# Fitting a nanobody to a DUF4351 helical surface

How does a protein grip a surface that is both oily and charged? Our target, a DUF4351 domain-containing protein from *Ktedonobacter* sp., presents helices where tryptophan, leucine and isoleucine lie among lysines and acidic residues. A binder must cover the former without leaving the latter buried and unpaired. Every structure and change in binding here is computed, not measured.

Target: MFDKLLEEDERVIALMAEREERGRIKGEVRGKAELLTTIIEIRFPTLAEKAHSKLQHVKRLREFDQLARLVVTAPDENALRWVLDIW

Starting nanobody: QVQLVESGGGLVQAGGSLRLSCTASGRTSDIDAMAWFRQAPGKERDRVSAIKLSDGNTWYHDSVKGRFTISRDNAKNTVYLQMNSLKPEDTAVYYCAALRPGSLALEESYAYWGQGTQVTVSS

Co-folded model of the target and the binder:
Amino acid sequence: MFDKLLEEDERVIALMAEREERGRIKGEVRGKAELLTTIIEIRFPTLAEKAHSKLQHVKRLREFDQLARLVVTAPDENALRWVLDIW
Amino acid sequence: QVQLVESGGGLVQAGGSLRLSCTASGRTSDIDAMAWFRQAPGKERDRVSAIKLSDGNTWYHDSVKGRFTISRDNAKNTVYLQMNSLKPEDTAVYYCAALRPGSLALEESYAYWGQGTQVTVSS
């Protein structure tokens, strides 16, 4: 009986860790989207609202790495607008 | 509603070339751009290239720049992906997708997808 209770505690702890990790990833995605929107606002203020709207639908951390490179290296507003349109 | 049909996939040796085609039919006025995506086994779908149908503006993922060329033939409602200097890492199912005009591109930017065409690059 006592060993069974310990096993249930370990299972609950594992489930809480999975939920915590899922929440951590969502928080990281949200933070990257906010940072990238801020960078876009600094470089091309007119695109800030479009960036905010588009970036909230990007859910994979790897995509933010690709977008960050494009945002930093975009030569002008039209180049970045095109990236936001197709993303 | 728009239907997309890909063709041109196959088996090719590393260093070789392939040309993919994607033909759109139906309400083609309901699309603004066409794009190629690819998905290798066990991996997430990746963006490859896109072209704006009105002016021919293009975009390429860094991994394919200089090797792949997207082009259009608006009279045929067709886009092409010329793939040169192919590498084993390019092995994937390639999907054609079409983008609705951007005013409401919140969740369904790419509303239309083809069935995919297999590209296999042997070493």
């Amino acid at each position: 009986m006592f060993d069974k209770l310990l096993e249930e505690d370990e299972r609950v702890i594992a489930l809480m860790a999975e939920r915590e990790e899922r929440g951590r990833i969502k928080g990281e995605v949200r933070g990257k989207a906010e940072l990238l929107t801020t960078i876009i606002e600094i470089r091309f203020p007119t695109l800030a609202e479009k960036a905010h709207s588009k970036l909230q639908h990007v859910k994979r951390l790897r995509e933010f790495d690709q977008l960050a490179r494009l945002v930093v290296t975009a030569p002008d507003e039209n180049a970045l607008r095109w990236v936001l349109d197709i993303w | 509603q728009v239907q997309l049909v890909e063709s041109g996939g196959g088996l090719v040796q590393a260093g070789g070339s392939l040309r993919l085609s994607c033909t759109a039919s139906g309400r083609t006025s309901d699309i603004d751009a066409m794009a190629w995506f690819r998905q290798a086994p066990g991996k997430e779908r990746d963006r490859v290239s896109a072209i704006k149908l009105s002016d021919g503006n293009t975009w390429y993922h860094d991994s394919v720049k200089g090797r792949f060329t997207i082009s259009r033939d608006n009279a045929k409602n067709t886009v092409y992906l010329q793939m040169n200097s192919l590498k084993p890492e390019d092995t994937a199912v390639y999907y054609c997708a079409a983008l609705r005009p951007g005013s409401l591109a919140l969740e369904e930017s790419y509303a239309y997808w083809g069935q995919g065409t297999q590209v296999t690059v042997s070493s």

Numbering is sequential along each chain, with no antibody scheme. Every edit is to the binder, and each mutant is built from and compared with the incumbent, the best design so far.

Initially, the binder's CDR2 loop covers target Trp82 and Ile86, while CDR3 reaches Lys54, His57 and Ile86. Its framework forms salt bridges with target Arg60, Arg62 and Glu63.

## Mutant 1

Does Leu106Val with Glu107Tyr bind more poorly than the incumbent, as a colleague suspects?

Prediction: Yes, far more poorly. In CDR3, Leu106 rests against target His57, which Glu107 only grazes. Valine shortens one side chain and tyrosine enlarges its neighbor, but the mutant has no reliable placement to reveal which matters.

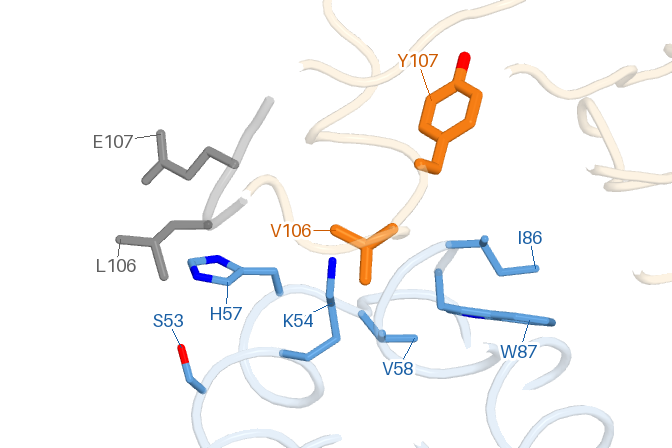
Leu106Val and Glu107Tyr overlaid on the earlier pose near target Lys54 and His57, with old side chains gray, new ones orange and target residues blue. Only one of the repeated predictions is pictured each time, with dashes for its possible hydrogen bonds; the text goes by what most predictions agree on, which may be fewer bonds.

## Mutant 2

Is binding increased, decreased or unchanged by Ala33Met with Glu107Ser?

Prediction: Greatly decreased. Ala33 in CDR1 sits at the edge of target Trp82, and Glu107 at the edge of His57. Methionine might crowd the tryptophan, though no dependable pose emerges to check this.

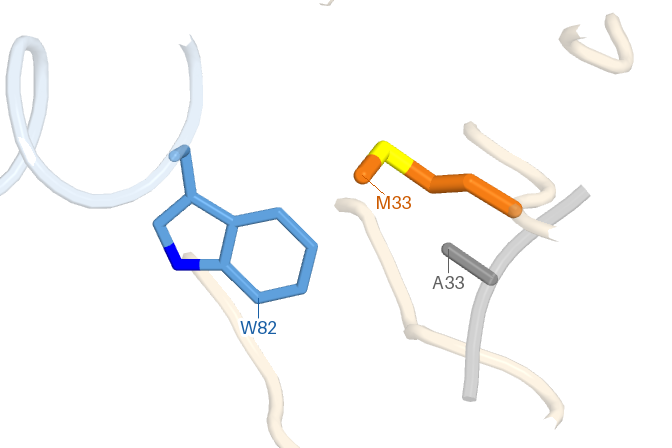
Ala33Met beside target Trp82.

## Mutant 3

What do Leu106Ile and Tyr110Phe do to affinity?

Prediction: They lower it. Isoleucine moves the branch in the side chain facing target His57. Phenylalanine removes the hydroxyl of CDR3's Tyr110, which both touches target Ile86 and hydrogen-bonds to its backbone. Either edit could matter, and the new pose is uncertain.

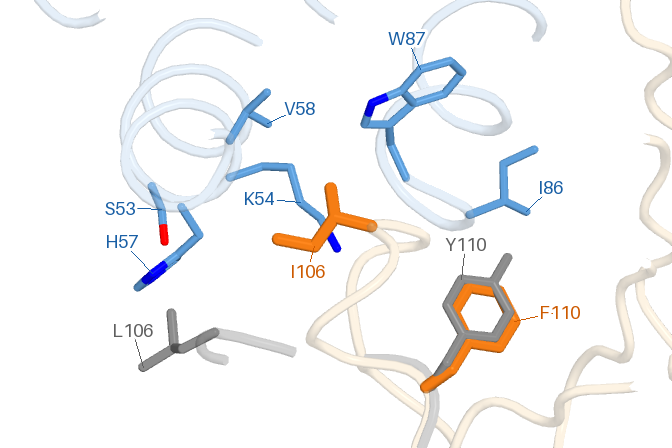
Leu106Ile and Tyr110Phe overlaid on the earlier pose near target His57 and Ile86.

## Mutant 4

How does Asn57Ser with Thr58Gln fare against the incumbent?

Prediction: It fares worse. In CDR2, Asn57 lies against target Trp82 and Thr58 brushes it. Serine may cover less of the ring, but the mutant cannot be placed with confidence.

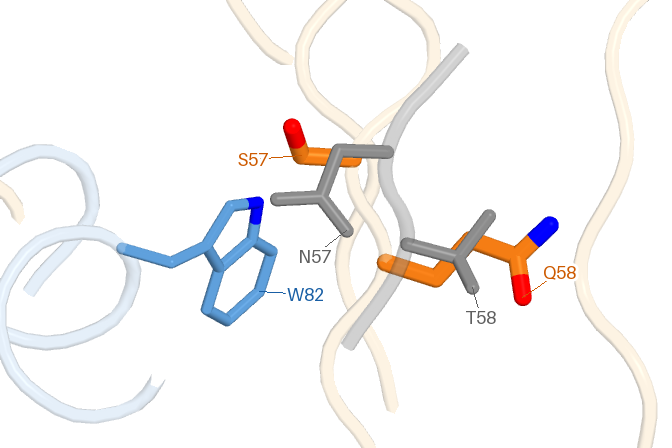
Asn57Ser and Thr58Gln beside target Trp82.

## Mutant 5

Would a colleague be right to expect weaker binding from Asn57Arg with Leu106Asn?

Prediction: No, it binds far more strongly. Arg57 keeps the contact with target Trp82, and its long chain and flat, charged tip plausibly suit an aromatic face. Asn106 still meets target His57 and adds a hydrogen bond to it through the binder's backbone. We cannot divide the credit, and both edits enter the new incumbent.

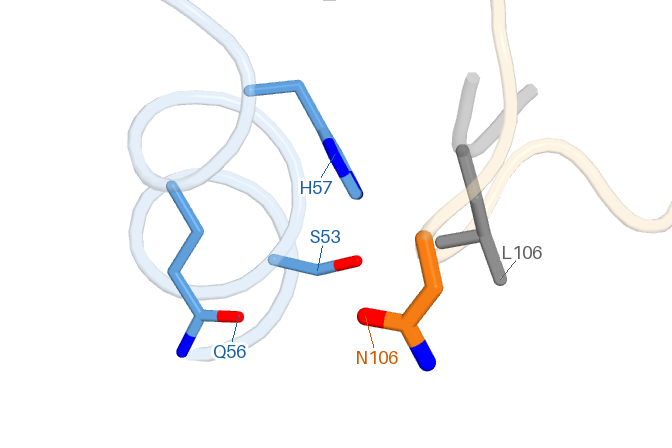
Leu106Asn near target Ser53, Gln56 and His57.

## Mutant 6

How would you classify the effect of Ala33Pro with Tyr110Gly on binding?

Prediction: A large decrease. Ala33 now sits against target Trp82, whereas proline only skims Leu70, Trp82 and Val83. Glycine gives up Tyr110's ring and hydrogen bond at target Ile86, merely grazing Pro75. The binder adopts another pose, suggesting a lost anchor.

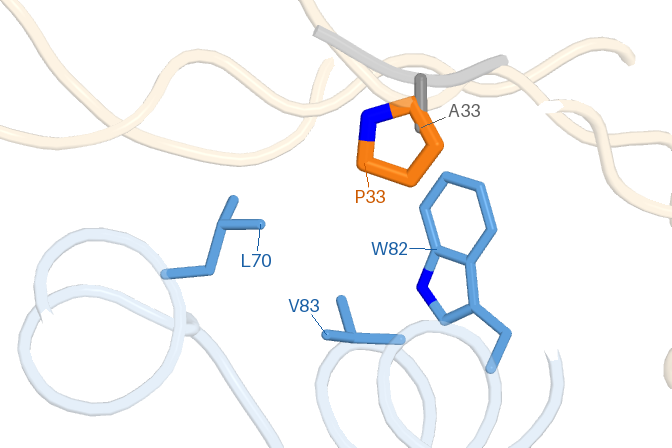
Ala33Pro near target Leu70, Trp82 and Val83, with the old binder overlaid on the new pose.

## Mutant 7

What happens to affinity with Glu107Tyr and Glu108Leu?

Prediction: It rises. These CDR3 glutamates offered little contact. Now Tyr107 lies against target Lys54, while Leu108 meets Asp85 and hydrogen-bonds to Lys54 through its own backbone. Removing negative charge near Asp85 may help too. Binder Asn106 leaves His57 for a backbone hydrogen bond to Lys50, and Ser109 releases Lys54.

Both edits join the incumbent. Tyr107 also appeared in mutant 1, so a losing pair need not condemn both members.

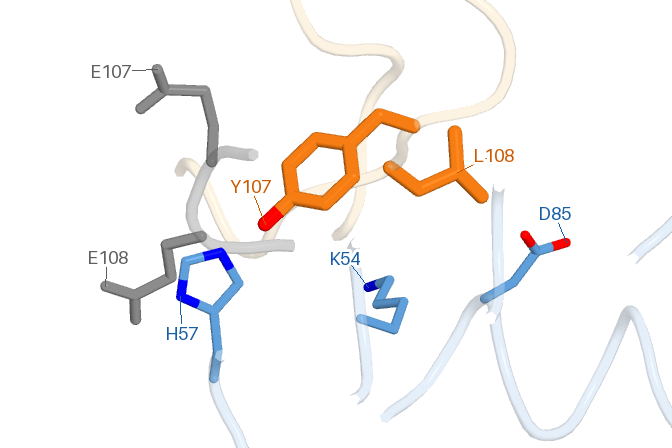
Glu107Tyr and Glu108Leu near target Lys54, His57 and Asp85, with the old binder overlaid on the new pose.

## Mutant 8

How does Asp32Asn with Gly102Asn compare with the incumbent?

Prediction: It fares about equally. Neither position, in CDR1 and CDR3 respectively, holds a lasting target contact before or after. Binder Asn106 loses its bond to target Lys50 at little apparent cost. The incumbent stays.

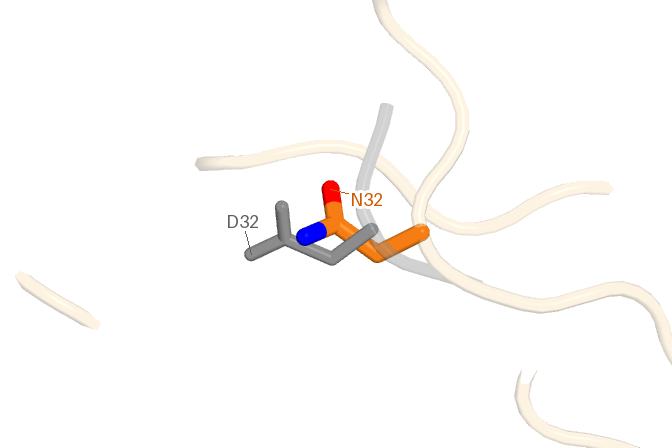
Asp32Asn, with no target residue near enough to draw.

## Mutant 9

Does Leu99Gly with Asn106Arg weaken binding, as a colleague supposes?

Prediction: Yes, severely. Glycine removes the CDR3 side chain lying against target Ile86, and arginine introduces positive charge near target Lys50. Lost packing and repulsion are both plausible, but there is no trustworthy pose to inspect.

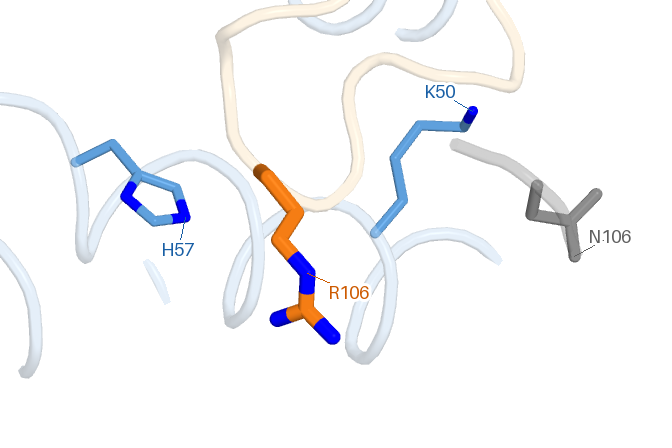
Asn106Arg overlaid on the earlier pose near target Lys50 and His57.

## Mutant 10

Do Arg57Leu and Tyr110Phe increase binding, decrease it or leave it unchanged?

Prediction: They decrease it sharply. Leucine offers target Trp82 a shorter, uncharged partner, and phenylalanine cannot make tyrosine's hydrogen bond to the Ile86 backbone. The mutant finds no convincing placement, so the cause stays open.

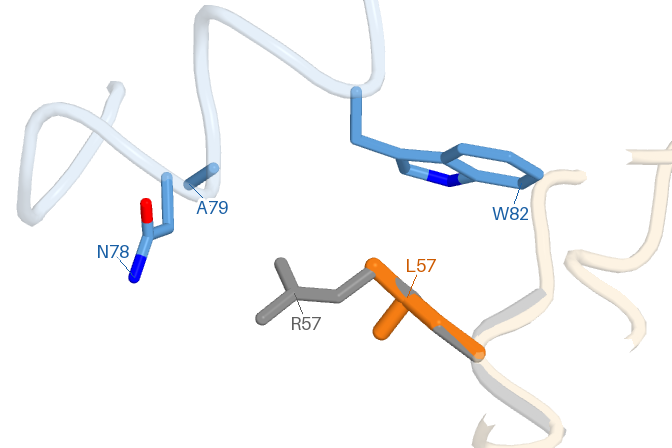
Arg57Leu overlaid on the earlier pose near target Asn78, Ala79 and Trp82.

## Mutant 11

What does Arg57Asn with Tyr110Phe do to affinity?

Prediction: It lowers it greatly. The binder sits differently: the restored Asn57 leaves target Trp82 and just brushes Asp85 and Ile86, while Phe110 moves from Ile86 to Trp82. The accompanying edit prevents a clean test of arginine's contribution.

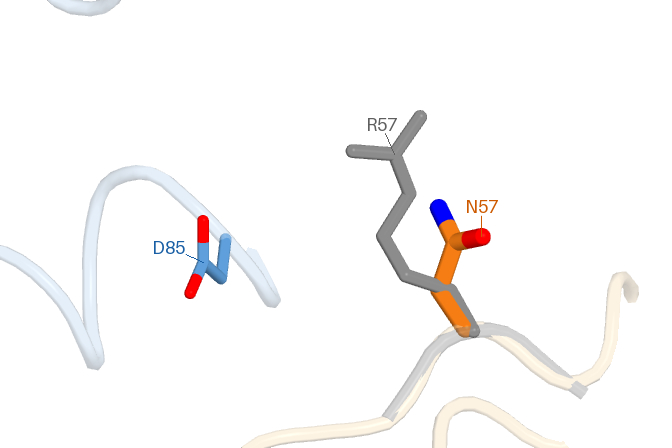
Arg57Asn near target Asp85, with the old binder overlaid on the new pose.

## Mutant 12

How does Arg57Met with Thr58Phe fare?

Prediction: Much worse. Methionine preserves contact with target Trp82, but Phe58 only grazes it, losing the hydrogen bond made by Thr58's backbone. Binder Ala50 also leaves Trp82, and the bonds from His61 and Asn106 disappear. New contacts, from binder Trp59 to Leu70 and Asp62 to Gln66, apparently cannot compensate.

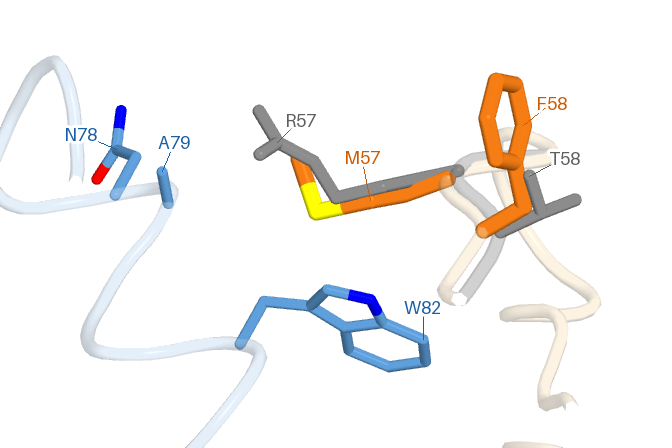
Arg57Met and Thr58Phe near target Asn78, Ala79 and Trp82.

## Mutant 13

Is a colleague justified in expecting Arg57Met with Thr58Tyr to bind more poorly?

Prediction: Yes, by a wide margin. Met57 again touches target Trp82, and position 58 again loses its backbone bond. CDR3 also lets go of target Lys50 and Lys54. A bulky ring at 58 may disturb the fit, although the shared methionine could be responsible.

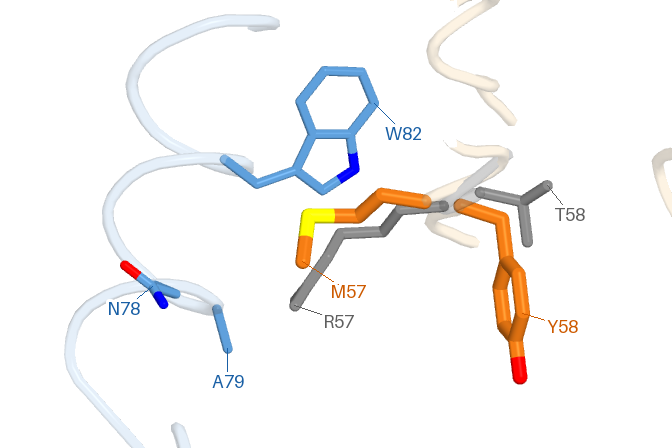
Arg57Met and Thr58Tyr near target Asn78, Ala79 and Trp82.

## Mutant 14

Is binding increased, decreased or unchanged by Lys52Phe with Trp59Asn?

Prediction: Greatly decreased. In CDR2, Lys52 lies along target Trp82, and Trp59 spans Trp82, Ile86 and Trp87. Small, polar asparagine probably cannot cover that oily patch, though phenylalanine may also fit badly. No reliable pose settles the matter.

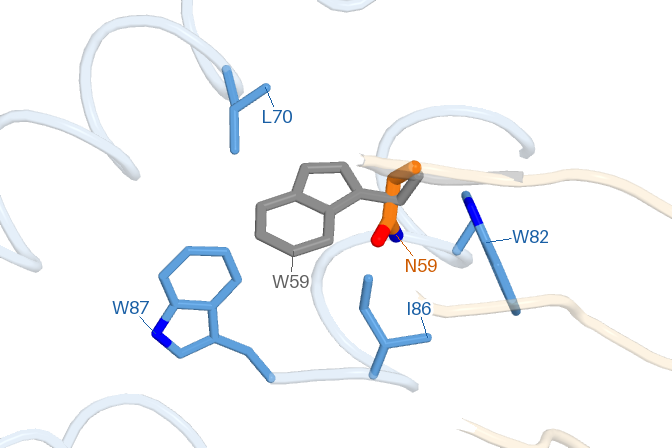
Trp59Asn overlaid on the earlier pose near target Leu70, Trp82, Ile86 and Trp87.

## Mutant 15

What becomes of affinity with Arg57Trp and Leu99His?

Prediction: It falls steeply. Trp57 reaches target Val83 as well as Trp82, and His99 keeps the Ile86 contact while hydrogen-bonding to the Asp85 backbone. Despite these and other gains, including a salt bridge from binder Asp62 to Arg69, the pose slips. Binder Ala50 leaves Trp82 and Ile86, and Arg47 loses its bond to Ile86. These central losses seem to outweigh the additions.

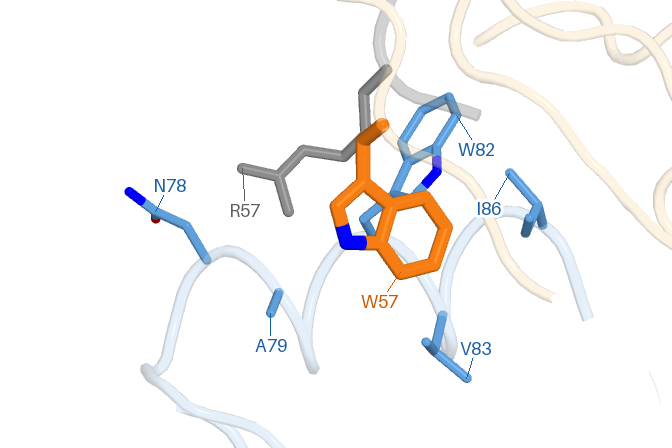
Arg57Trp near target Trp82, Val83 and Ile86.

## Mutant 16

How does Arg57Tyr with Tyr110Phe fare against the incumbent?

Prediction: It fares worse. In a different pose, Tyr57 leaves target Trp82 to touch Asp85 and Ile86, hydrogen-bonding to the aspartate. Phe110 trades Ile86 for Trp82. The new bond may partly offset the one lost at position 110.

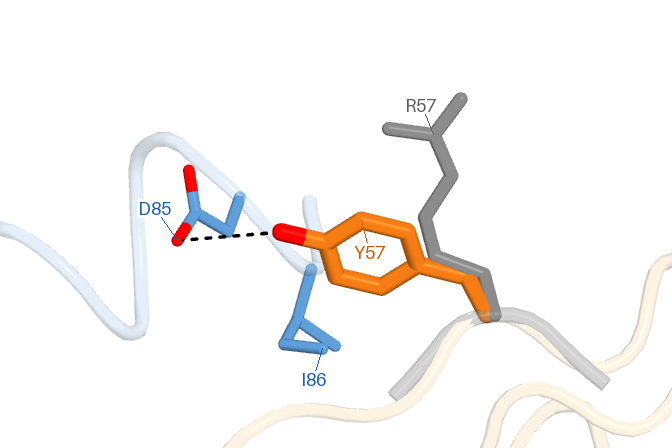
Arg57Tyr near target Asp85 and Ile86, with the old binder overlaid on the new pose.

## Mutant 17

Should we share a colleague's view that Leu99Ser with Tyr110Lys binds more weakly?

Prediction: Yes, far more weakly. Both original side chains cover target Ile86. A small polar group and a flexible charged one probably suit that hydrocarbon poorly, although the mutant's placement is unresolved.

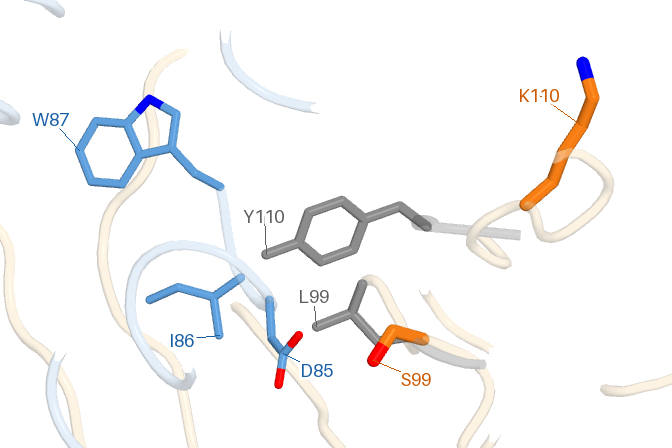
Leu99Ser and Tyr110Lys overlaid on the earlier pose near target Asp85, Ile86 and Trp87.

## Mutant 18

How would you classify the effect of Arg57Ser with Leu108Gln on binding?

Prediction: A large decrease. Ser57 touches and hydrogen-bonds to target Trp82, but Gln108 keeps neither of leucine's contacts, with Lys54 and Asp85. The pose shifts, and the backbone bonds from binder Thr58 and Asn106 vanish. Serine's new bond appears too little to repay this.

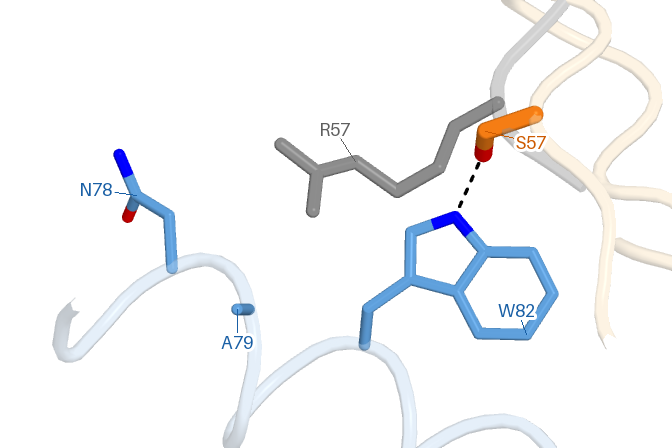
Arg57Ser near target Asn78, Ala79 and Trp82.

## What does this target want?

The best design is mutant 7, carrying Asn57Arg, Leu106Asn, Glu107Tyr and Glu108Leu. It is predicted to bind far better than the start, with moderate confidence in its modelled interface.

Final nanobody: QVQLVESGGGLVQAGGSLRLSCTASGRTSDIDAMAWFRQAPGKERDRVSAIKLSDGRTWYHDSVKGRFTISRDNAKNTVYLQMNSLKPEDTAVYYCAALRPGSLANYLSYAYWGQGTQVTVSS

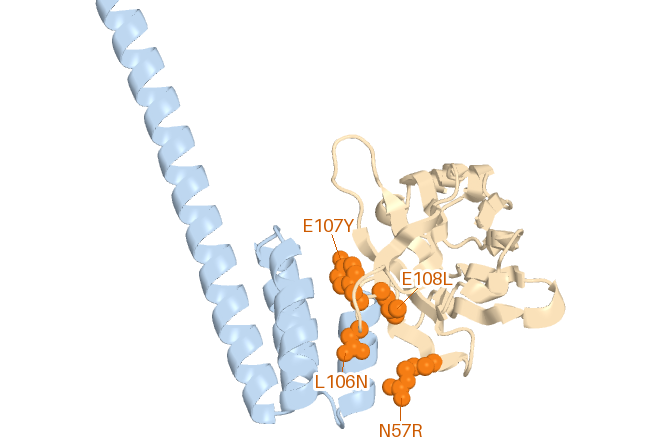
The final complex, with the target pale blue, the binder pale orange and side chains that differ from the start as orange spheres.

The predictions favor close coverage of target Trp82, Ile86 and Trp87. On the binder, that means small alanines at 33 and 50, long basic side chains at 52 and 57, threonine at 58, a broad tryptophan at 59 and an oily leucine at 99. At 110 they favor tyrosine, which supplies both a ring and a hydrogen bond.

Along target Lys50, Lys54 and Asp85, they favor uncharged CDR3 residues: Asn106 and Leu108 bonding through their backbones, and Tyr107 lying against the lysine at 54. The unedited framework adds salt bridges from binder Glu44 to Arg60 and Arg47 to Glu63, plus a hydrogen bond from His61 to Gln66, although Asp46 sits near the like-charged Glu63.

Because edits always came in pairs, these single-position preferences remain inferences. The predictions argue against replacing Arg57 or Tyr110, putting large rings at 58, shrinking 59 or 99, and gaining new contacts at the expense of the fit around target Trp82 and Ile86.